Researcher: The target is bacterial phosphinothricin N-acetyltransferase.

Target sequence: MIRIANTGDVVAIARIYNHYVENTAVTFEVNPVSEEEMASRVAECQGSRLPWLVAEDPNGVVGYCYATKWKGRAAYQYSVEASVYVAPSSLGRGWGTRLYKQLLVELRRRDLHAVICGITLPNEASVALHEKLGMVKVAHFKEVGRKFDQWIDVGYWQCLLTD

Starting minibinder sequence: SELEELKARLEAKKEEAFDKQDKAYELFKENKDKNKKKAKELIEMIFSFLEIIFKLFNQISEVEEKMKQ

Predicted complex (target, then binder):
């Protein structure tokens, strides 16, 4: 089931995110985020009129997605950056696709226009997910991040909500 | 028509709920580093307004589908 996040979801959201913070380069954050800070981030997203969704199975929250403003200048107000995270034990079960599809529905409801996603590379699974959803690679920045003593590229994928 | 008037009323209620959420969010930004108890209360308010907004989006979608029929 995909639904809007509530305050009870924050513990699970933080746990999923902090797995990726500590063990992967898919996020460039290096220190785990407290539950208090994660609650603040979810509230900031929703208070900016942007969606934060969770995926839930009978055992609890297994993933989440959200959008943030892409840039601060007024002309960018219809453009967002989107992010999706799935709990490692629930990977490969279509949760990423379901989350992203519903996120795009919610973004259309808010009259948003452009959706931009940064992917740290290499990441064949994430690239496949984004391209399956009709997103197109539009930029590649070489060695813009550093984590685990390695220089890391970021690619950007984009779609337009023109329907 | 009755459907157009209903949609307009639902859209107005949705914007009203968004405006209340905006105000709660402005207060949250003012308090988040100064008063943690108040900030937590404001987070709950933001989530409660989101529930209202989500219900209104669904109701508007239902009216829009009827207008296509």
């Amino acid at each position: 089931m995909i639904r809007i996040a509530n305050t009870g979801d924050v513990v699970a959201i933080a746990r999923i995110y902090n797995h990726y913070v500590e063990n992967t380069a898919v996020t460039f954050e290096v220190n785990p985020v407290s539950e208090e800070e994660m609650a603040s981030r979810v509230a900031e997203c929703q208070g900016s009129r942007l969606p934060w969704l969770v995926a839930e199975d009978p055992n609890g929250v297994v993933g989440y997605c959200y959008a943030t403003k892409w840039k601060g200048r007024a002309a960018y107000q219809y453009s967002v950056e989107a992010s999706v995270y799935v709990a490692p034990s629930s990977l490969g079960r279509g949760w990423g696709t379901r989350l992203y599809k519903q996120l795009l529905v919610e973004l259309r409801r808010r009259d948003l226009h452009a959706v931009i996603c940064g992917i740290t590379l290499p990441n064949e699974a994430s690239v496949a997910l984004h391209e399956k959803l009709g997103m197109v690679k539009v930029a590649h920045f070489k060695e813009v991040g550093r984590k685990f003593d390695q220089w890391i590229d970021v690619g950007y994928w984009q779609c337009l909500l023109t329907d | 028509s009755e459907l157009e008037e209903l949609k307009a009323r639902l859209e107005a209620k949705k914007e009203e709920a968004f405006d209340k959420q905006d105000k709660a969010y402005e207060l949250f930004k003012e308090n988040k580093d100064k008063n943690k108890k108040k900030a937590k209360e404001l987070i709950e308010m933001i989530f409660s307004f989101l529930e209202i907004i989500f219900k209104l989006f669904n109701q508007i979608s239902e009216v829009e589908e009827k207008m296509k029929q």

All structures and effects on binding here are computed predictions, plausible but not measured.

Does changing the binder's lysine 36 to glutamate improve binding?

Modeller: No, it is predicted to make binding worse. Lys36, on the binder's second helix, lies against the target's Glu36 and forms a salt bridge with it. Glutamate puts a negative charge beside another, probably turning attraction into repulsion. Lysine stays.

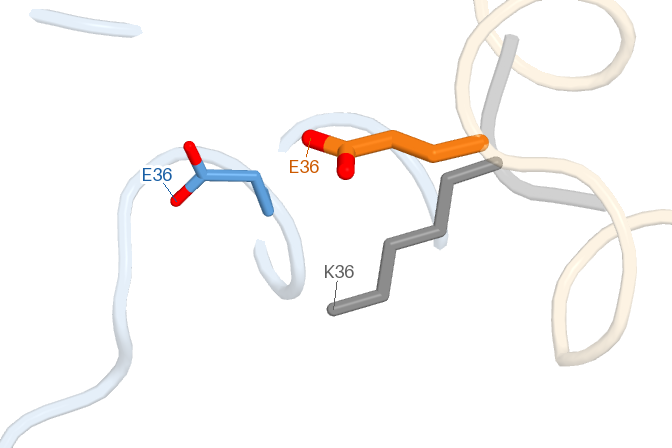
Lysine 36 to glutamate beside target Glu36, with the old side chain gray, the new one orange and the target blue. In every panel, a dashed line is a polar contact in that particular model; the discussion ignores those that don't recur across predictions.

Researcher: Should changing lysine 32 to tyrosine weaken binding relative to the working design?

Modeller: Yes, weaker binding is expected. Lys32, on the first helix, pairs with target Glu44, whereas tyrosine rests against target Ser40. Other binder contacts shift, with both gains and losses, and apparently nothing makes up for the salt bridge. The change is dropped.

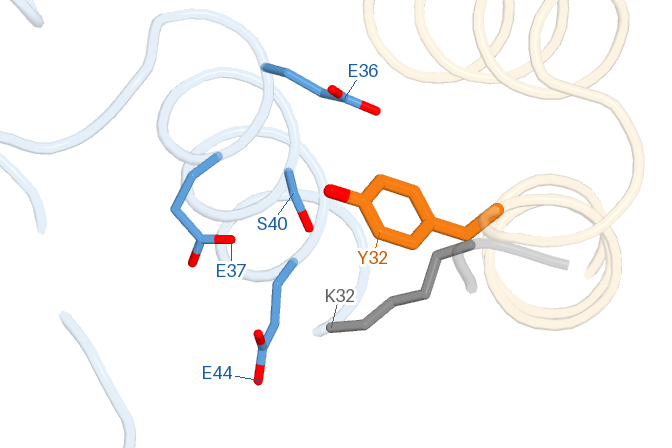
Lysine 32 to tyrosine, with target Glu36, Glu37, Ser40 and Glu44.

Researcher: What happens to binding when phenylalanine 47 changes to tyrosine?

Modeller: It is predicted to go up, and Tyr47 enters the working design. Either ring reaches from the second helix to target Asn6, Thr7, Val42 and Gln46, though in this comparison only phenylalanine touches Ala5. A hydroxyl may suit this partly polar patch, but the contacts do not clearly explain the gain.

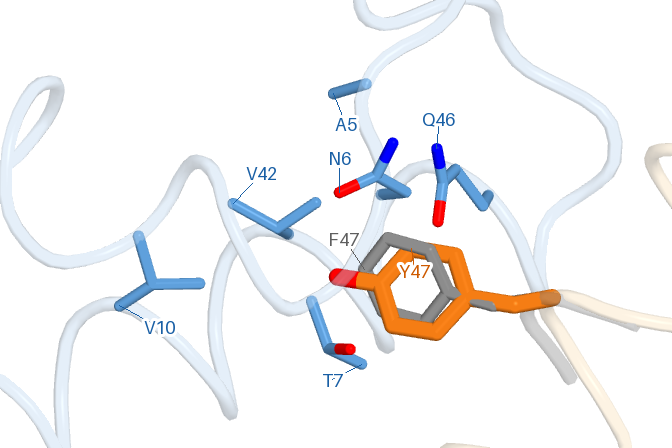
Phenylalanine 47 to tyrosine, with target Ala5, Asn6, Thr7, Val10, Val42 and Gln46.

Researcher: Assess whether changing phenylalanine 57 to aspartate damages binding.

Modeller: It does; predicted binding suffers badly. Phe57, on the second helix, lies against target Arg109 and Arg110. With aspartate, the binder cannot be placed reliably on the target. Although the charge complements arginine, these side chains may need a broad ring to rest against. Phenylalanine stays.

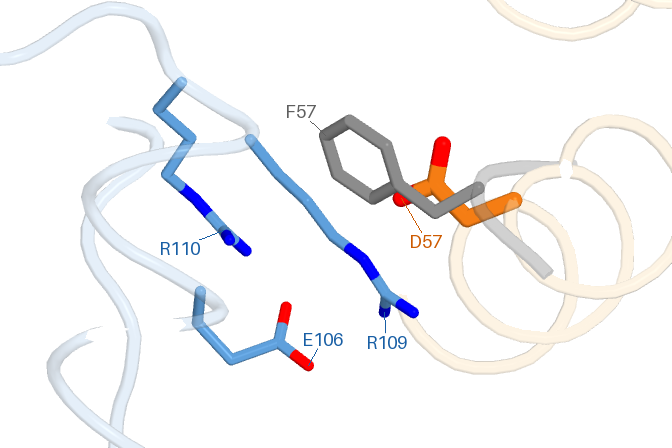
Phenylalanine 57 to aspartate, with target Glu106, Arg109 and Arg110.

Researcher: With Tyr47 in place, does changing lysine 32 to tyrosine improve binding?

Modeller: No, modelled binding is again worse. The salt bridge to target Glu44 gives way to contact with target Ser40, and binder Ile46 again loses touch with target Gln46. Both trials suggest that the charge is worth more here than a ring, and Lys32 remains.

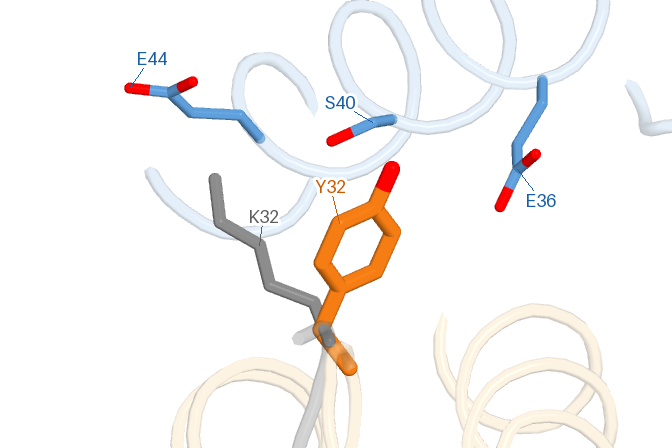
Lysine 32 to tyrosine, with target Glu36, Ser40 and Glu44.

Researcher: Should the phenylalanine 18 to methionine variant bind worse than the working design?

Modeller: Yes, far worse by prediction. Phe18, on the first helix, sits against target Arg49, and the variant yields no dependable bound arrangement. Methionine is hydrophobic but flexible, and lacks the flat aromatic face that probably suits this arginine. The change is discarded.

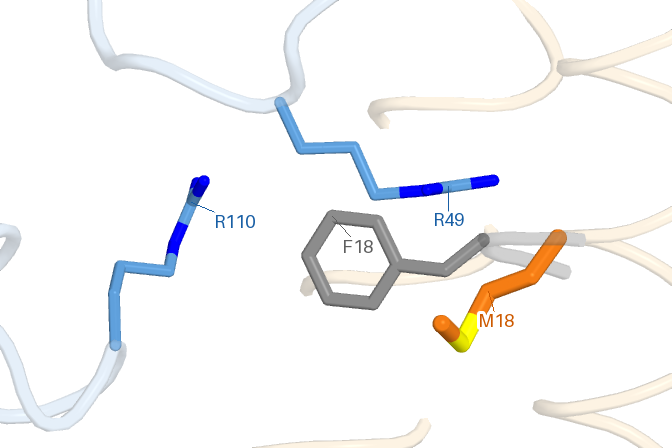
Phenylalanine 18 to methionine, with target Arg49 and Arg110.

Researcher: What happens when phenylalanine 18 changes to glutamine?

Modeller: Binding is expected to fall sharply. The ring that meets target Arg49 is gone, and the binder's placement is again uncertain. Neither a greasy nor a polar replacement serves, which suggests that the ring itself matters. Phe18 stays.

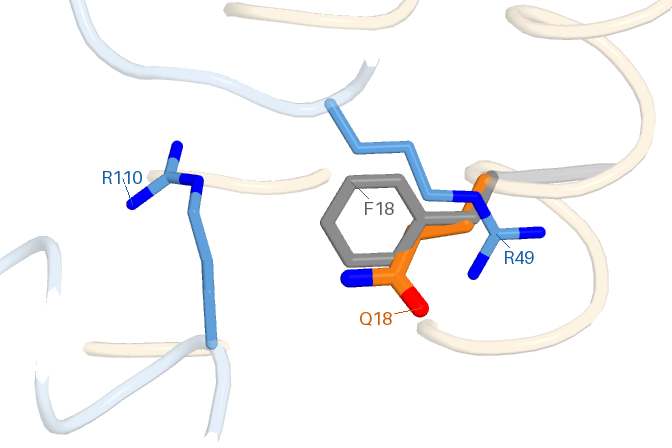
Phenylalanine 18 to glutamine, laid onto the earlier design's pose, with target Arg49 and Arg110.

Researcher: Assess whether changing asparagine 58 to serine damages binding.

Modeller: It doesn't; predicted binding is stable. Asn58, on the second helix, hydrogen bonds to target Arg109, which the shorter serine hardly reaches. Meanwhile, binder Gln21 gains a hydrogen bond to the backbone of target Gln46, and binder Tyr47 trades target Thr7, Val42 and Gln46 for Ile4. These shifts may balance out. The working design keeps Asn58.

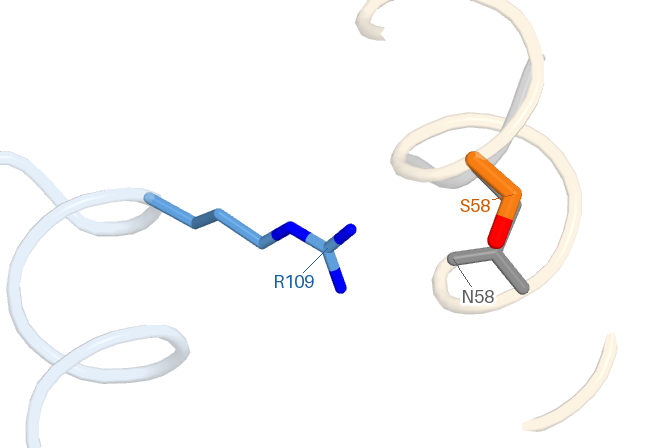
Asparagine 58 to serine, with target Arg109.

Researcher: Does changing phenylalanine 28 to tryptophan improve binding?

Modeller: Yes, it is predicted to, and Trp28 is carried forward. Phe28, on the first helix, covers Ser40 and Ala43 of a target helix. Tryptophan keeps those contacts and extends to target Glu44, so the larger ring probably helps by burying more of that surface.

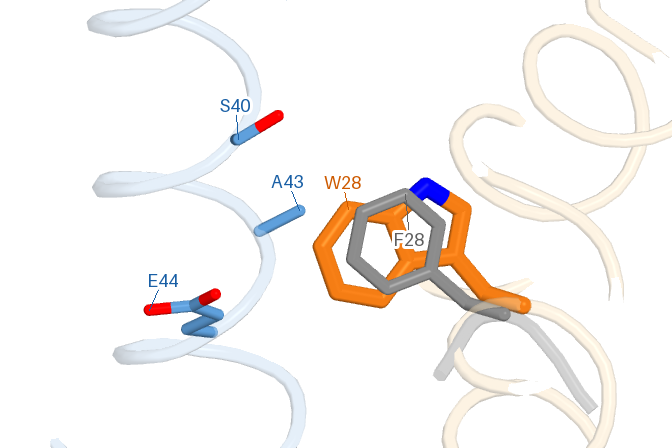
Phenylalanine 28 to tryptophan, with target Ser40, Ala43 and Glu44.

Researcher: Should changing the binder's glutamate 44 to phenylalanine weaken binding?

Modeller: Yes, the variant is expected to bind worse than the working design. This second-helix glutamate touches target Thr7 and hydrogen bonds to it. Phenylalanine finds no lasting partner, and binder Tyr47 loses a contact with target Ala5 that is present in the current model. The threonine seems to prefer a polar neighbour, and glutamate stays.

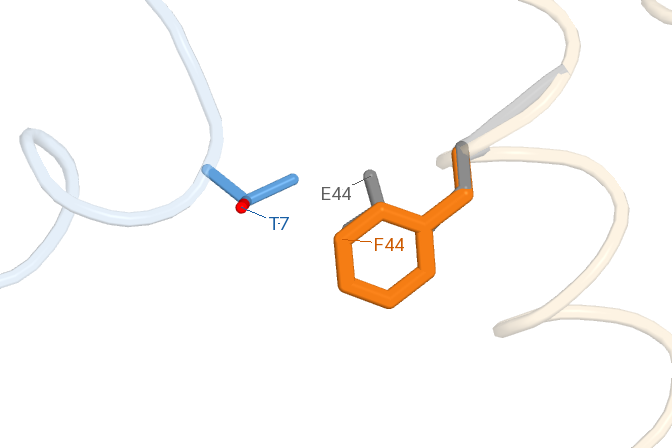
Binder glutamate 44 to phenylalanine, with target Thr7.

Researcher: What happens when aspartate 19 changes to asparagine?

Modeller: Computed binding stays about where it is. Asp19, on the first helix, forms a salt bridge with target Arg49, and the similarly sized asparagine offers a hydrogen bond instead. Binder Tyr47 also loses target Ala5. A neutral polar partner appears sufficient here, but with no gain, Asp19 remains.

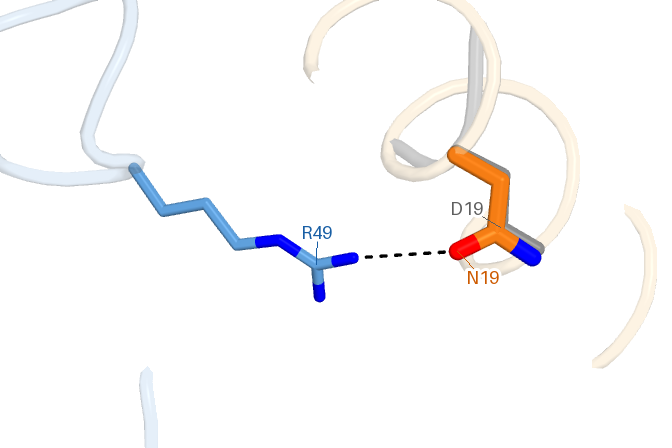
Aspartate 19 to asparagine, with target Arg49.

Researcher: Assess whether changing aspartate 22 to glycine damages binding.

Modeller: It does; the predicted loss is large. Asp22, a turn further along the first helix, also pairs with target Arg49. Glycine only grazes target Gly47, and binder Ile46 loses target Gln46. The missing salt bridge is a likely cause, though glycine may also loosen the helix. Aspartate stays.

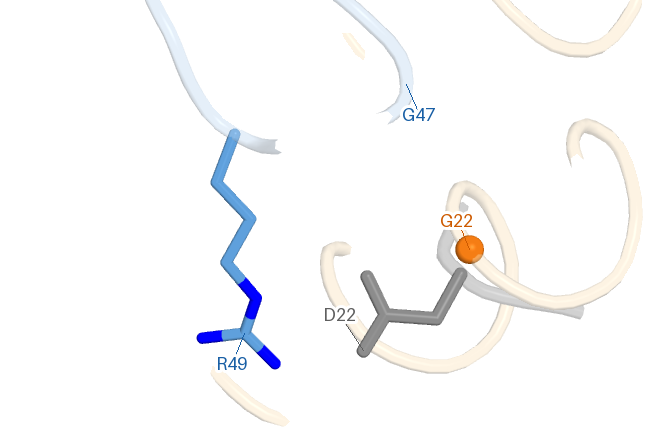
Aspartate 22 to glycine, with target Gly47 and Arg49.

Researcher: Does changing leucine 50 to serine improve binding?

Modeller: Yes, predicted binding improves greatly, and Ser50 joins the working design. Leu50, on the second helix, touches target Ile4 and Gln46, while serine keeps only Gln46. Elsewhere, binder Gln21 settles against target Gly47, binder Tyr25 hydrogen bonds to target Glu44, and binder Ile46 meets target Ala43, although Tyr47 loses target Ala5. Serine's own contacts do not explain the gain; perhaps a smaller side chain lets both helices seat better.

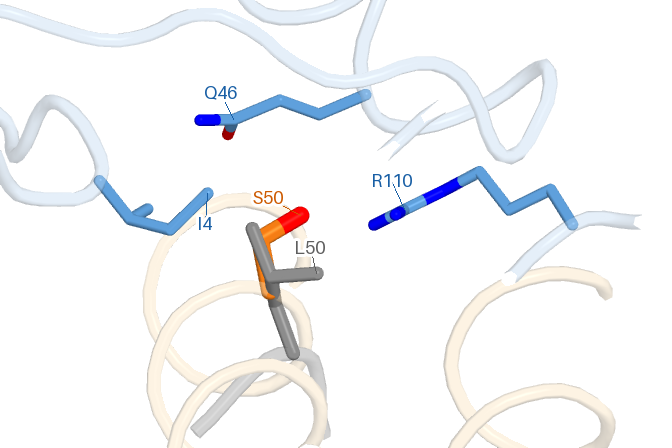
Leucine 50 to serine, with target Ile4, Gln46 and Arg110.

Researcher: Should the glutamate 51 to leucine variant bind worse than the working design?

Modeller: No, it is expected to bind about the same. Either side chain at this second-helix position only brushes target Ile4, so the added hydrophobicity probably has little to act on. Binder Phe54 loses target Arg3 at no evident cost. Glu51 is retained.

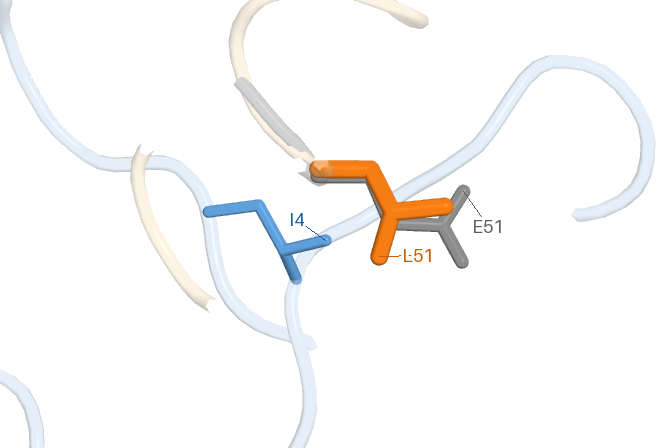
Glutamate 51 to leucine, with target Ile4.

Researcher: What happens when tryptophan 28 changes to asparagine?

Modeller: Binding is predicted to go down. Tryptophan spans target Ser40, Ala43 and Glu44, whereas asparagine makes no consistent contact. Binder Glu44 also stops resting against target Thr7, and binder Tyr47 against target Gln46. This fits the idea that position 28 rewards a broad side chain, and Trp28 stays.

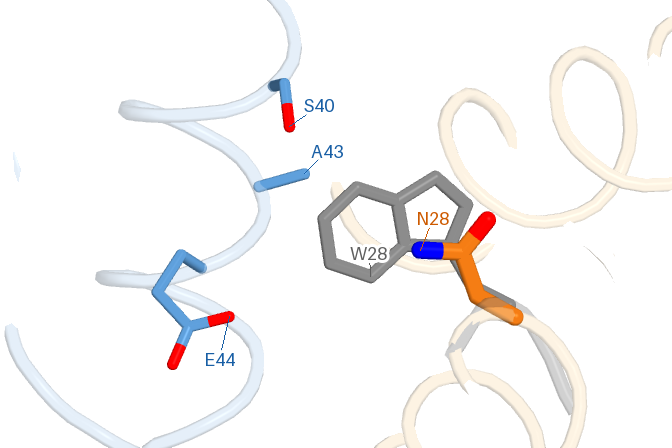
Tryptophan 28 to asparagine, with target Ser40, Ala43 and Glu44.

Researcher: Assess whether changing phenylalanine 57 to tyrosine damages binding.

Modeller: It doesn't; modelled binding holds steady. Tyrosine still lies against target Arg109 and adds a hydrogen bond to its backbone, but gives up target Arg110. Taken with the aspartate trial, this suggests that an aromatic ring is what counts. Phe57 remains.

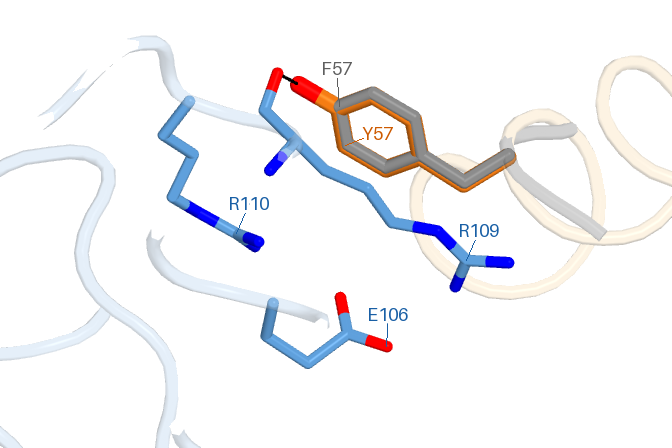
Phenylalanine 57 to tyrosine, with target Glu106, Arg109 and Arg110.

Researcher: Which design is best overall?

Modeller: The one combining phenylalanine 47 to tyrosine, phenylalanine 28 to tryptophan and leucine 50 to serine. It is predicted to bind far better than the start, with a confidently modelled interface.

Final sequence: SELEELKARLEAKKEEAFDKQDKAYELWKENKDKNKKKAKELIEMIYSFSEIIFKLFNQISEVEEKMKQ

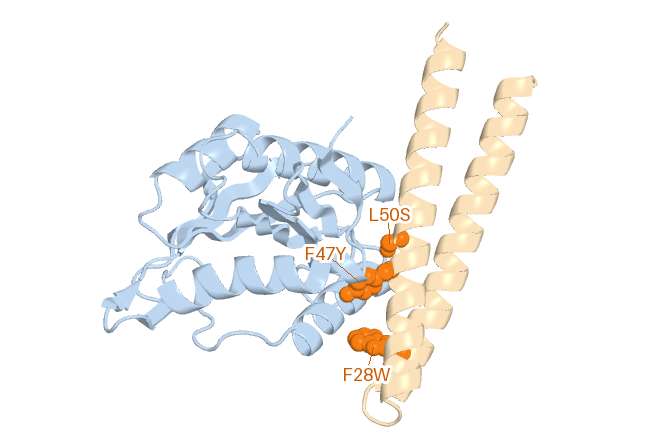
The whole final complex, with the target pale blue, the binder pale orange and the changed side chains Trp28, Tyr47 and Ser50 as orange spheres.

Researcher: What does this target want from a binder?

Modeller: The predictions favor aromatic rings against the target's arginines, with polar partners alongside. Target Arg49 takes binder Phe18 and the acidic Glu15, Asp19 and Asp22, although asparagine also serves at 19. Target Arg109 takes phenylalanine or tyrosine at 57, while its hydrogen bond from binder Asn58 seems dispensable.

They also favor broad rings along the target helix running through Ala43. In the final model, binder Tyr25 and Trp28 lie on it, and Tyr47 bridges it and the loop holding target Thr7, hydrogen bonding to the backbone of target Ala39. Binder Phe54 covers target Arg3, Ile4 and Glu106, though no trial changes it. Position 50 does much better with small serine than with leucine. Binder Glu44 suits target Thr7, and binder Lys36 suits target Glu36. Lysine also beats tyrosine at 32, although its salt bridge is absent from the final model.

The predictions argue against removing the rings at 18 and 57, putting glycine at 22, shrinking 28, placing an acid at 36, or swapping the charged residues at 32 and 44 for aromatic ones.